A phenylalanine on a beta strand, in a sheet that also offers isoleucine, valine and several charged side chains, marked this binding site on a DUF1508 domain-containing protein from Flavobacteriaceae. The binder was a nanobody.

Target sequence: MIEIITKNERNYQFFVKSHSGEVLFTSKIFDDKNEIQQNLKEFKYNTNERQIERKIMPNGKFQFQFQSTQGKILGTSNPYLSEAGMENGIKNFKEALQKA

Starting nanobody: DVQLVESGGGLVNPGGSLRLSCAASGRTFSNYLMGWFRQAPGKEREFVVAISSDGTTADAVSLEGRFTISRDNAKNTVYLQINSLRPEDTAVYYCASEEDTSDFYKFLSGKADYWGQGTLVTVSS

All structures and changes in binding came from building and assessing modelled interfaces, with nothing measured. Numbering runs sequentially along each chain, without an antibody scheme.

In the starting model, the binder's T57 and D59 in CDR2 and V61 in the framework made backbone hydrogen bonds with the target's N8, T6 and I4, respectively. CDR3 covered the target's I5, F15, K17 and V23. This design was the first lead.

## Variant 1: positions 56 and 57

With T to N at position 56 and T to Q at position 57, predicted affinity fell sharply. In CDR2, T56 had only grazed the target's K7 and N8, while T57 hydrogen-bonded to N8 through both backbone and side chain. The variant could not be placed reliably, so a disturbance of those bonds was only a possible explanation.

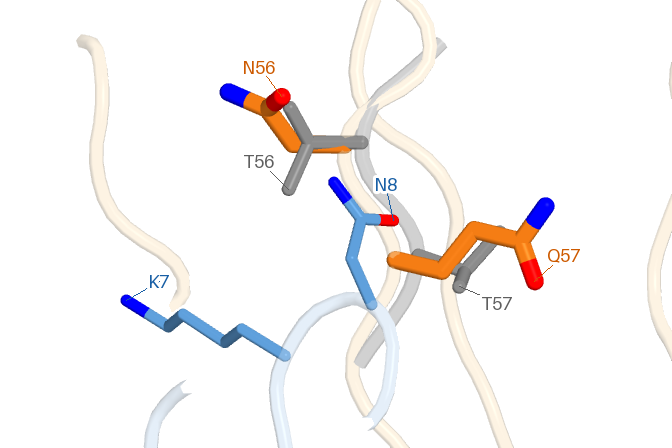
T to N at 56 and T to Q at 57 near the target's K7 and N8, overlaid on the earlier pose, with old side chains gray, new ones orange and target residues blue. In every panel, a dashed line is a polar contact in that particular model; only those that persist from model to model count as bonds in the text.

## Variant 2: positions 104 and 108

Changing F to W at position 104 and L to Y at position 108 lowered predicted affinity. In CDR3, F104 had rested on the target's I5, and L108 on its F15, K17 and V23. Enlarging both may have crowded this patch, but no dependable pose emerged to show it.

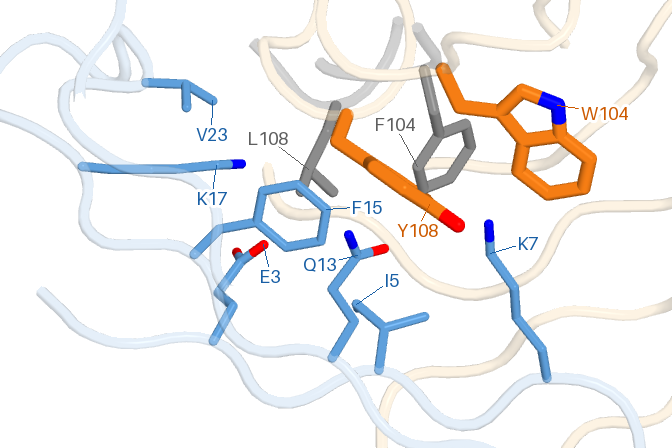
F to W at 104 and L to Y at 108, with the target's I5, F15, K17 and V23.

## Variant 3: positions 55 and 109

The edits G to D at position 55 and S to E at position 109 brought a large fall in predicted affinity. G55 had brushed the target's N8, and S109 had hydrogen-bonded to the backbone of its V23. Glutamate cannot donate that bond and might be repelled by the target's E22, though the binding geometry remained uncertain.

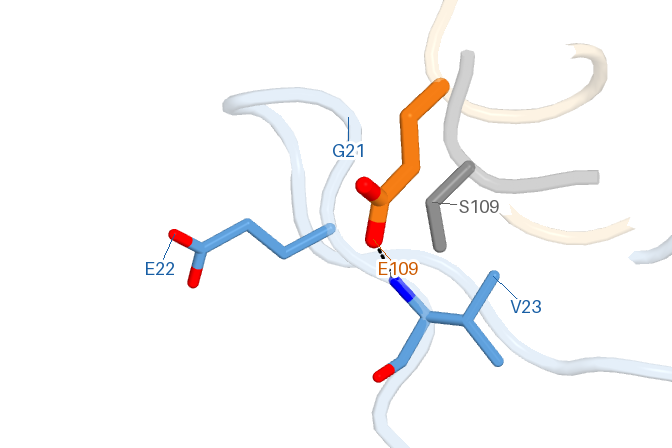
S to E at 109 beside the target's G21, E22 and V23.

## Variant 4: positions 59 and 108

After D to Q at position 59 and L to Y at position 108, predicted affinity rose, and this variant became the current lead. Q59 kept the backbone pairing with the target's T6 and added packing against it. Y108 covered the target's F15, K17 and V23 as leucine had, but also reached I5 and hydrogen-bonded to E3, contacts suited to a ring tipped with a hydroxyl. The gain came despite losing the S109 hydrogen bond and a salt bridge from the binder's K111 to the target's E22. Either edit could have been responsible.

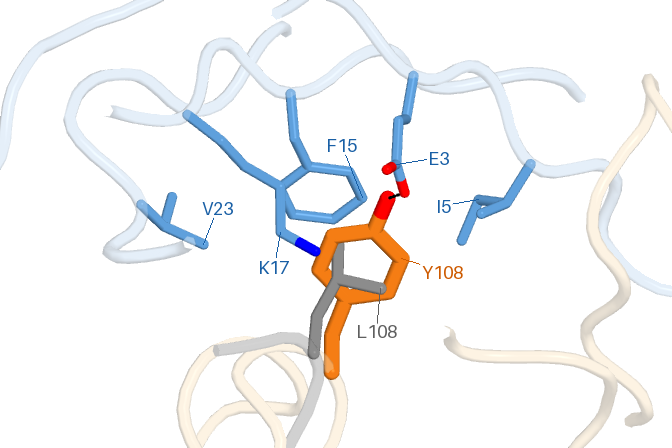
L to Y at 108 among the target's E3, I5, F15, K17 and V23.

## Variant 5: positions 55 and 57

Predicted affinity dropped steeply with G to L at position 55 and T to D at position 57. Both sat by the target's N8, where T57 had made its hydrogen bonds. Losing glycine's flexibility or adding a charge may have unsettled CDR2, but the model found no trustworthy arrangement.

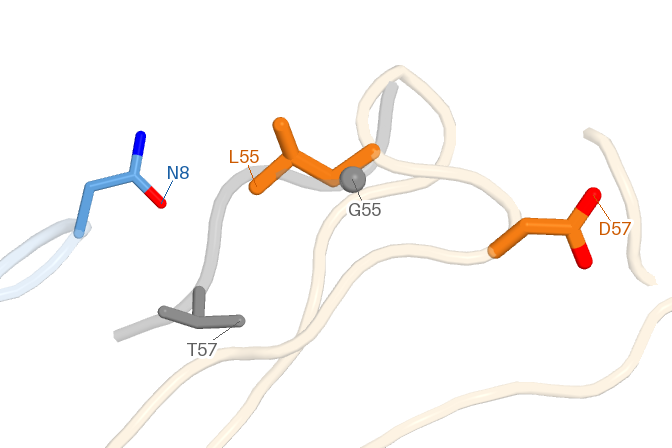
G to L at 55 and T to D at 57 near the target's N8, overlaid on the earlier pose.

## Variant 6: positions 57 and 108

Pairing T to H at position 57 with Y to D at position 108 reduced predicted affinity. The new contacts could not be established. Aspartate would plausibly suit the tyrosine's site poorly, bringing a negative charge near the target's E3 and little surface to cover I5, F15 and V23. Histidine may also have disturbed bonding to the target's N8.

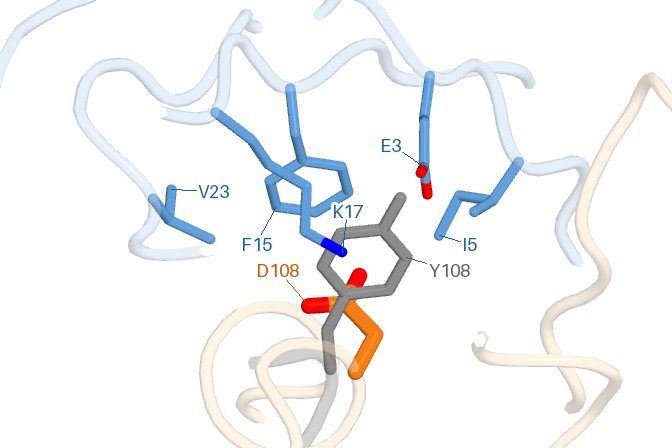
Y to D at 108 with the target's E3, I5, F15, K17 and V23, overlaid on the earlier pose.

## Variant 7: positions 108 and 109

Y to H at position 108 and S to A at position 109 led to a fall in predicted affinity. S109 had by now been only marginally in contact with the target's V23, whereas Y108 packed broadly. The smaller, more polar histidine was therefore the likelier cause, although the pose was unresolved.

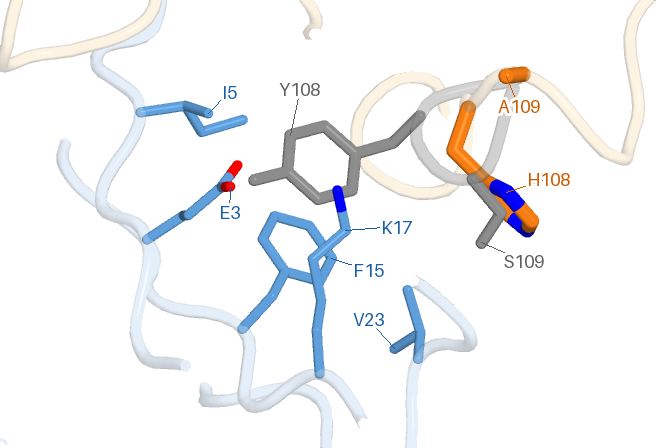
Y to H at 108 and S to A at 109 near the target's E3, F15 and V23, overlaid on the earlier pose.

## Variant 8: positions 59 and 108

With Q to N at position 59 and Y to L at position 108, predicted affinity held steady, and the current lead stayed. N59 retained the backbone pairing with the target's T6. L108 lost the bond to the target's E3 but packed on F15 and bonded to K17 through its backbone. The binder's F104 lost its packing, perhaps offset by F47 meeting the target's E3 and S109 regaining its hydrogen bond.

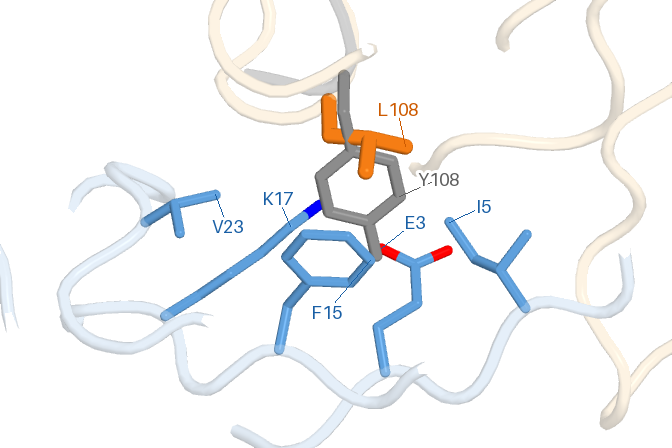
Y to L at 108 with the target's E3, I5, F15, K17 and V23.

## Variant 9: positions 56 and 108

Predicted affinity fell with T to I at position 56 and Y to L at position 108. Like threonine, I56 only skimmed the target's N8. L108 lay on the target's I5 and F15 without bonding to E3, and the binder's F104 again lost its packing. The compensating contacts of variant 8 did not appear, which may explain the difference.

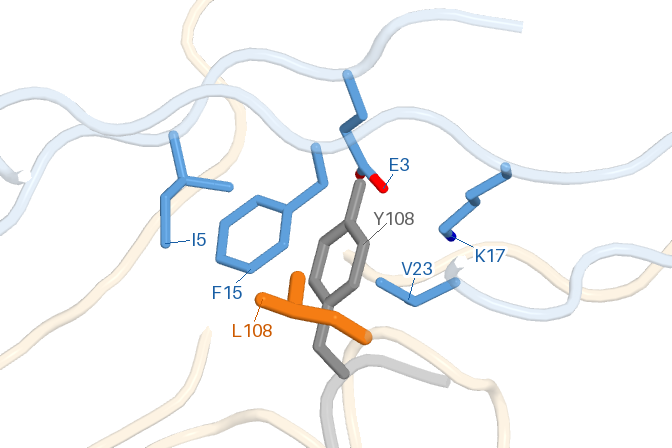
Y to L at 108 beside the target's E3, I5, F15, K17 and V23.

## Variant 10: positions 57 and 58

The combination of T to Y at position 57 and A to Y at position 58 raised predicted affinity greatly, giving a new current lead. Y57 gave up threonine's side-chain bond to the target's N8, kept the backbone bonds, and packed against N8 and E9. Where alanine had scarcely made contact, Y58 lay against the target's I5 and K7, and the binder's T56 also met K7. An aromatic ring suits both isoleucine and the hydrocarbon stem of lysine, so the gain probably reflected added packing around a preserved backbone pairing.

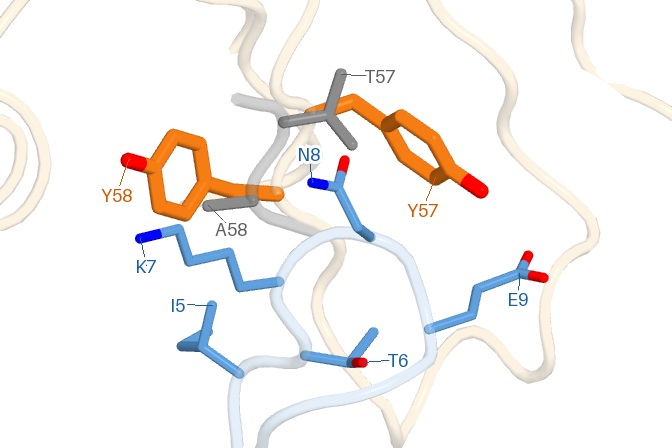
T to Y at 57 and A to Y at 58 along the target's I5, T6, K7, N8 and E9.

## Variant 11: positions 57 and 105

Y to T at position 57 together with Y to P at position 105 sent predicted affinity far down. T57 kept the backbone bonds to the target's N8 but lost the ring's packing. In CDR3, Y105 had covered the target's F15 and V23 and hydrogen-bonded to N78, whereas P105 made no lasting contact. The binder's Y108 also lost its bond to the target's E3, suggesting a wider shift of the loop.

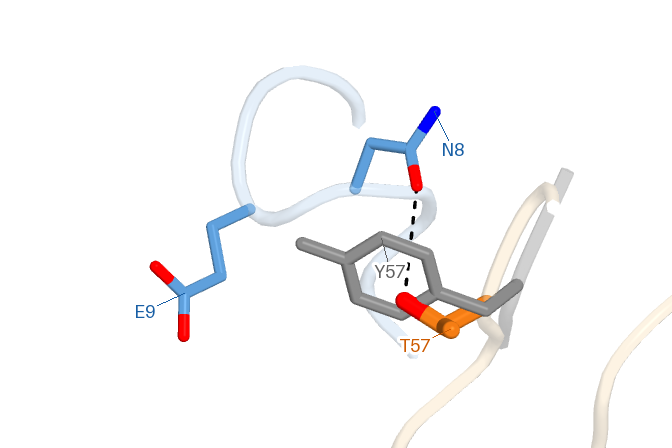
Y to T at 57 beside the target's N8 and E9.

## Variant 12: positions 55 and 105

A large fall in predicted affinity followed G to Y at position 55 and Y to P at position 105. Y55 gained nothing over glycine's glancing contact with the target's N8. P105 again stayed off the target, and Y108 again let go of the target's E3. The repetition pointed to how CDR3 sat in these variants.

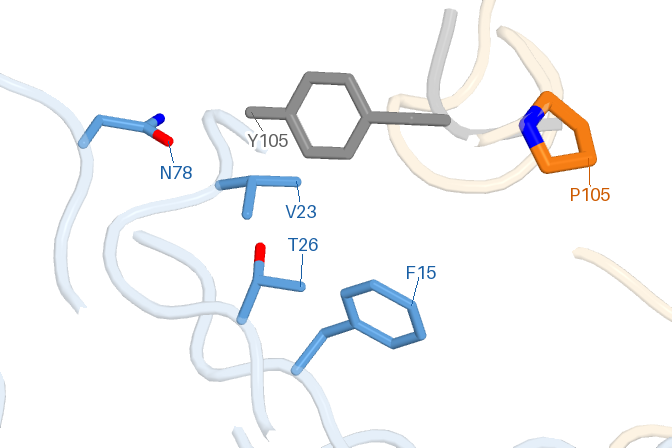
Y to P at 105 with the target's F15, V23, T26 and N78.

## Variant 13: positions 59 and 104

With Q to Y at position 59 and F to L at position 104, predicted affinity fell a long way. Y59 kept its contacts with the target's T6 and added packing and a hydrogen bond at E9, while Y57 lost its own contact with E9. L104 still met the target's I5 and F15. These contacts did not explain so large a loss.

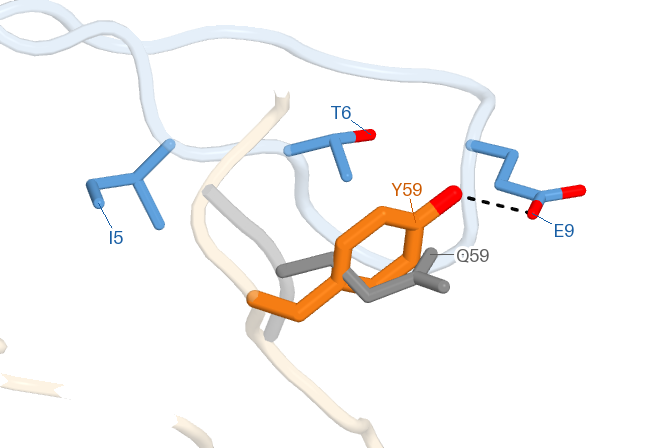
Q to Y at 59 with the target's I5, T6 and E9.

## Variant 14: positions 31 and 57

The edits N to R at position 31 and Y to T at position 57 left predicted affinity about unchanged, and neither was kept. Position 31, in CDR1, had no persistent target contact with either residue. T57 preserved the backbone bonds to the target's N8 while losing the packing on N8 and E9. This suggested that Y58 had supplied much of the gain in variant 10.

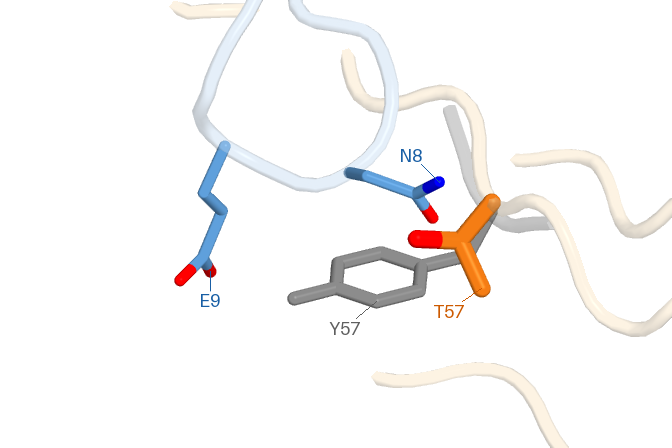
Y to T at 57 next to the target's N8 and E9.

## Variant 15: positions 102 and 108

Predicted affinity stayed level after S to G at position 102 and Y to L at position 108, so the current lead remained. Neither residue at 102 engaged the target. L108 covered the target's I5, F15 and V23 but gave up E3 and K17, and Y105 lost its bond to the target's N78. New hydrogen bonds from Q59 to the target's E9 and from S109 to its V23 backbone may have compensated.

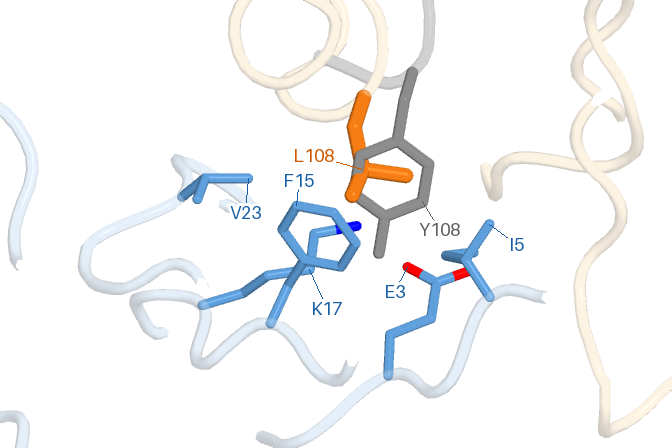
Y to L at 108 facing the target's E3, I5, F15, K17 and V23.

## Variant 16: positions 105 and 108

Changing Y to A at position 105 and Y to F at position 108 lowered predicted affinity. A105 hardly reached the target's F15 and V23. F108 packed on the target's I5 and F15 but lacked the hydroxyl for bonding to E3, and the binder's F104 lost its packing too. Thinner coverage of the hydrophobic patch was a likely cause.

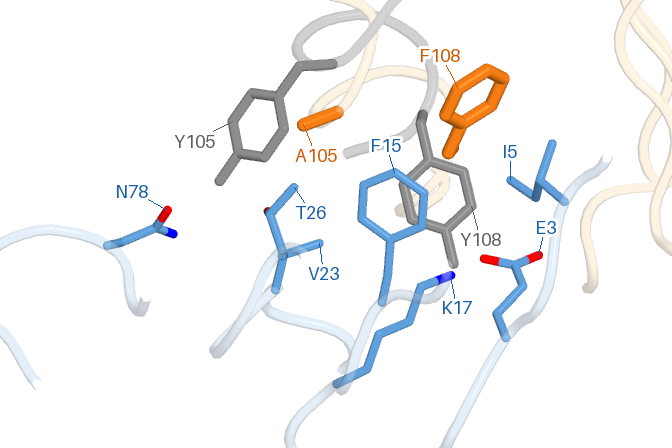
Y to A at 105 and Y to F at 108, with the target's E3, I5, F15, V23 and N78.

## Variant 17: positions 105 and 110

With Y to P at position 105 and G to Q at position 110, predicted affinity rose, and this variant became the current lead. P105 gave up tyrosine's contacts with the target's V23 and N78 but, unlike in variants 11 and 12, packed against F15 and T26. Y108 added a hydrogen bond to the target's K17, and S109 packed on its V23. Q110, like the glycine before it, made no steady contact. Replacing that flexible glycine may have shaped CDR3 so that proline could reach the target, though neither edit was tested alone.

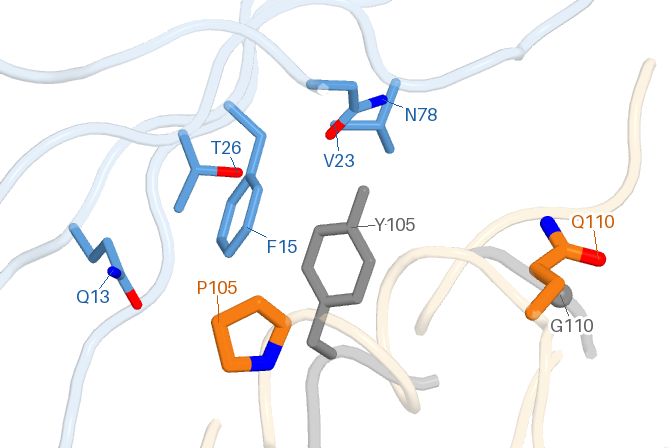
Y to P at 105 and G to Q at 110, with the target's F15, V23, T26 and N78.

## Variant 18: positions 57 and 59

Y to T at position 57 and Q to D at position 59 cut predicted affinity heavily. Y57 and Q59 had paired with the target's N8 and T6, and without them no reliable complex emerged. Because threonine had been tolerated in variant 14, aspartate was the stronger suspect, perhaps through its charge near the target's E9. The starting design had nevertheless docked with both residues.

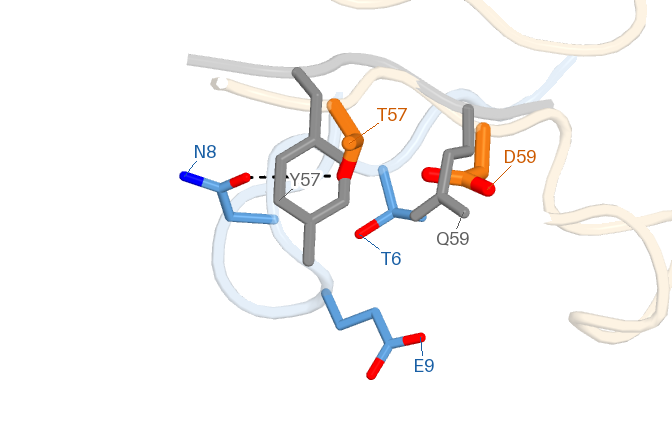
Y to T at 57 and Q to D at 59 with the target's T6, N8 and E9.

## Variant 19: positions 59 and 108

Predicted affinity plunged with Q to T at position 59 and Y to V at position 108. T59 kept the backbone pairing with the target's T6. V108 touched the target's F15 and V23 but lost I5 and E3, and P105 lost its packing, suggesting that valine was too short to seat CDR3. The binder's E64 gained a salt bridge with the target's K33 but also approached the like charge of its E9.

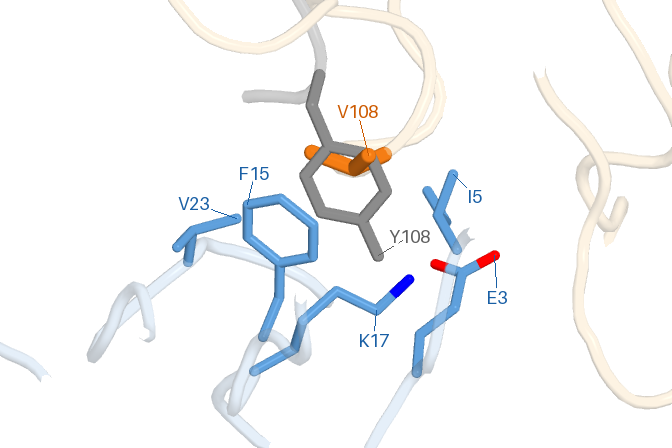
Y to V at 108 with the target's E3, I5, F15, K17 and V23.

## The final design

Variant 17 was the best overall, with a confidently modelled interface and much higher predicted affinity than the start. It carried Y57, Y58, Q59, P105, Y108 and Q110.

Final nanobody: DVQLVESGGGLVNPGGSLRLSCAASGRTFSNYLMGWFRQAPGKEREFVVAISSDGTYYQAVSLEGRFTISRDNAKNTVYLQINSLRPEDTAVYYCASEEDTSDFPKFYSQKADYWGQGTLVTVSS

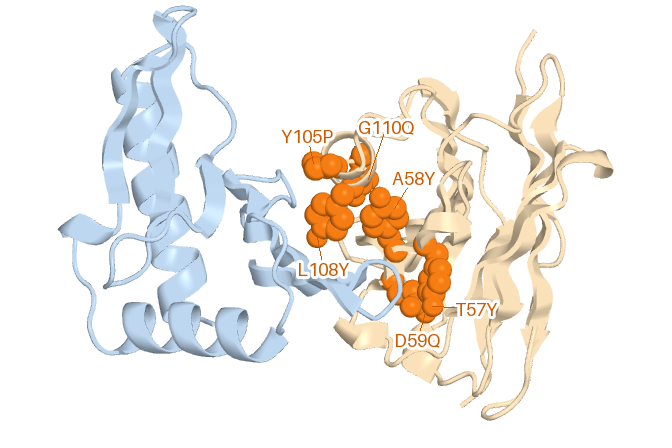
The final complex, with the target pale blue, the binder pale orange and side chains that differ from the start as orange spheres.

## What this target wants

The predictions favored backbone pairing of binder positions 57, 59 and 61 with the target's N8, T6 and I4, backed by a tyrosine at 58 lying on its I5 and K7. Tyrosine or threonine could serve at 57, and a neutral amide, glutamine or asparagine, at 59.

They also favored broad CDR3 coverage of the target's I5, F15 and V23. That meant phenylalanine at 104 and a large, mostly nonpolar side chain at 108, where tyrosine could also bond to the target's E3 and K17 and leucine was sometimes comparable. Position 105 needed to pack on the target's F15, either as tyrosine or as proline, which did so only alongside Q110.

Predicted affinity fell in variants that replaced G55 or T56, put aspartate, histidine or valine at 108, or introduced acidic residues at 57, 59 or 109. Those are choices to avoid, with the caution that every edit was tested with a partner and several of these variants had uncertain poses.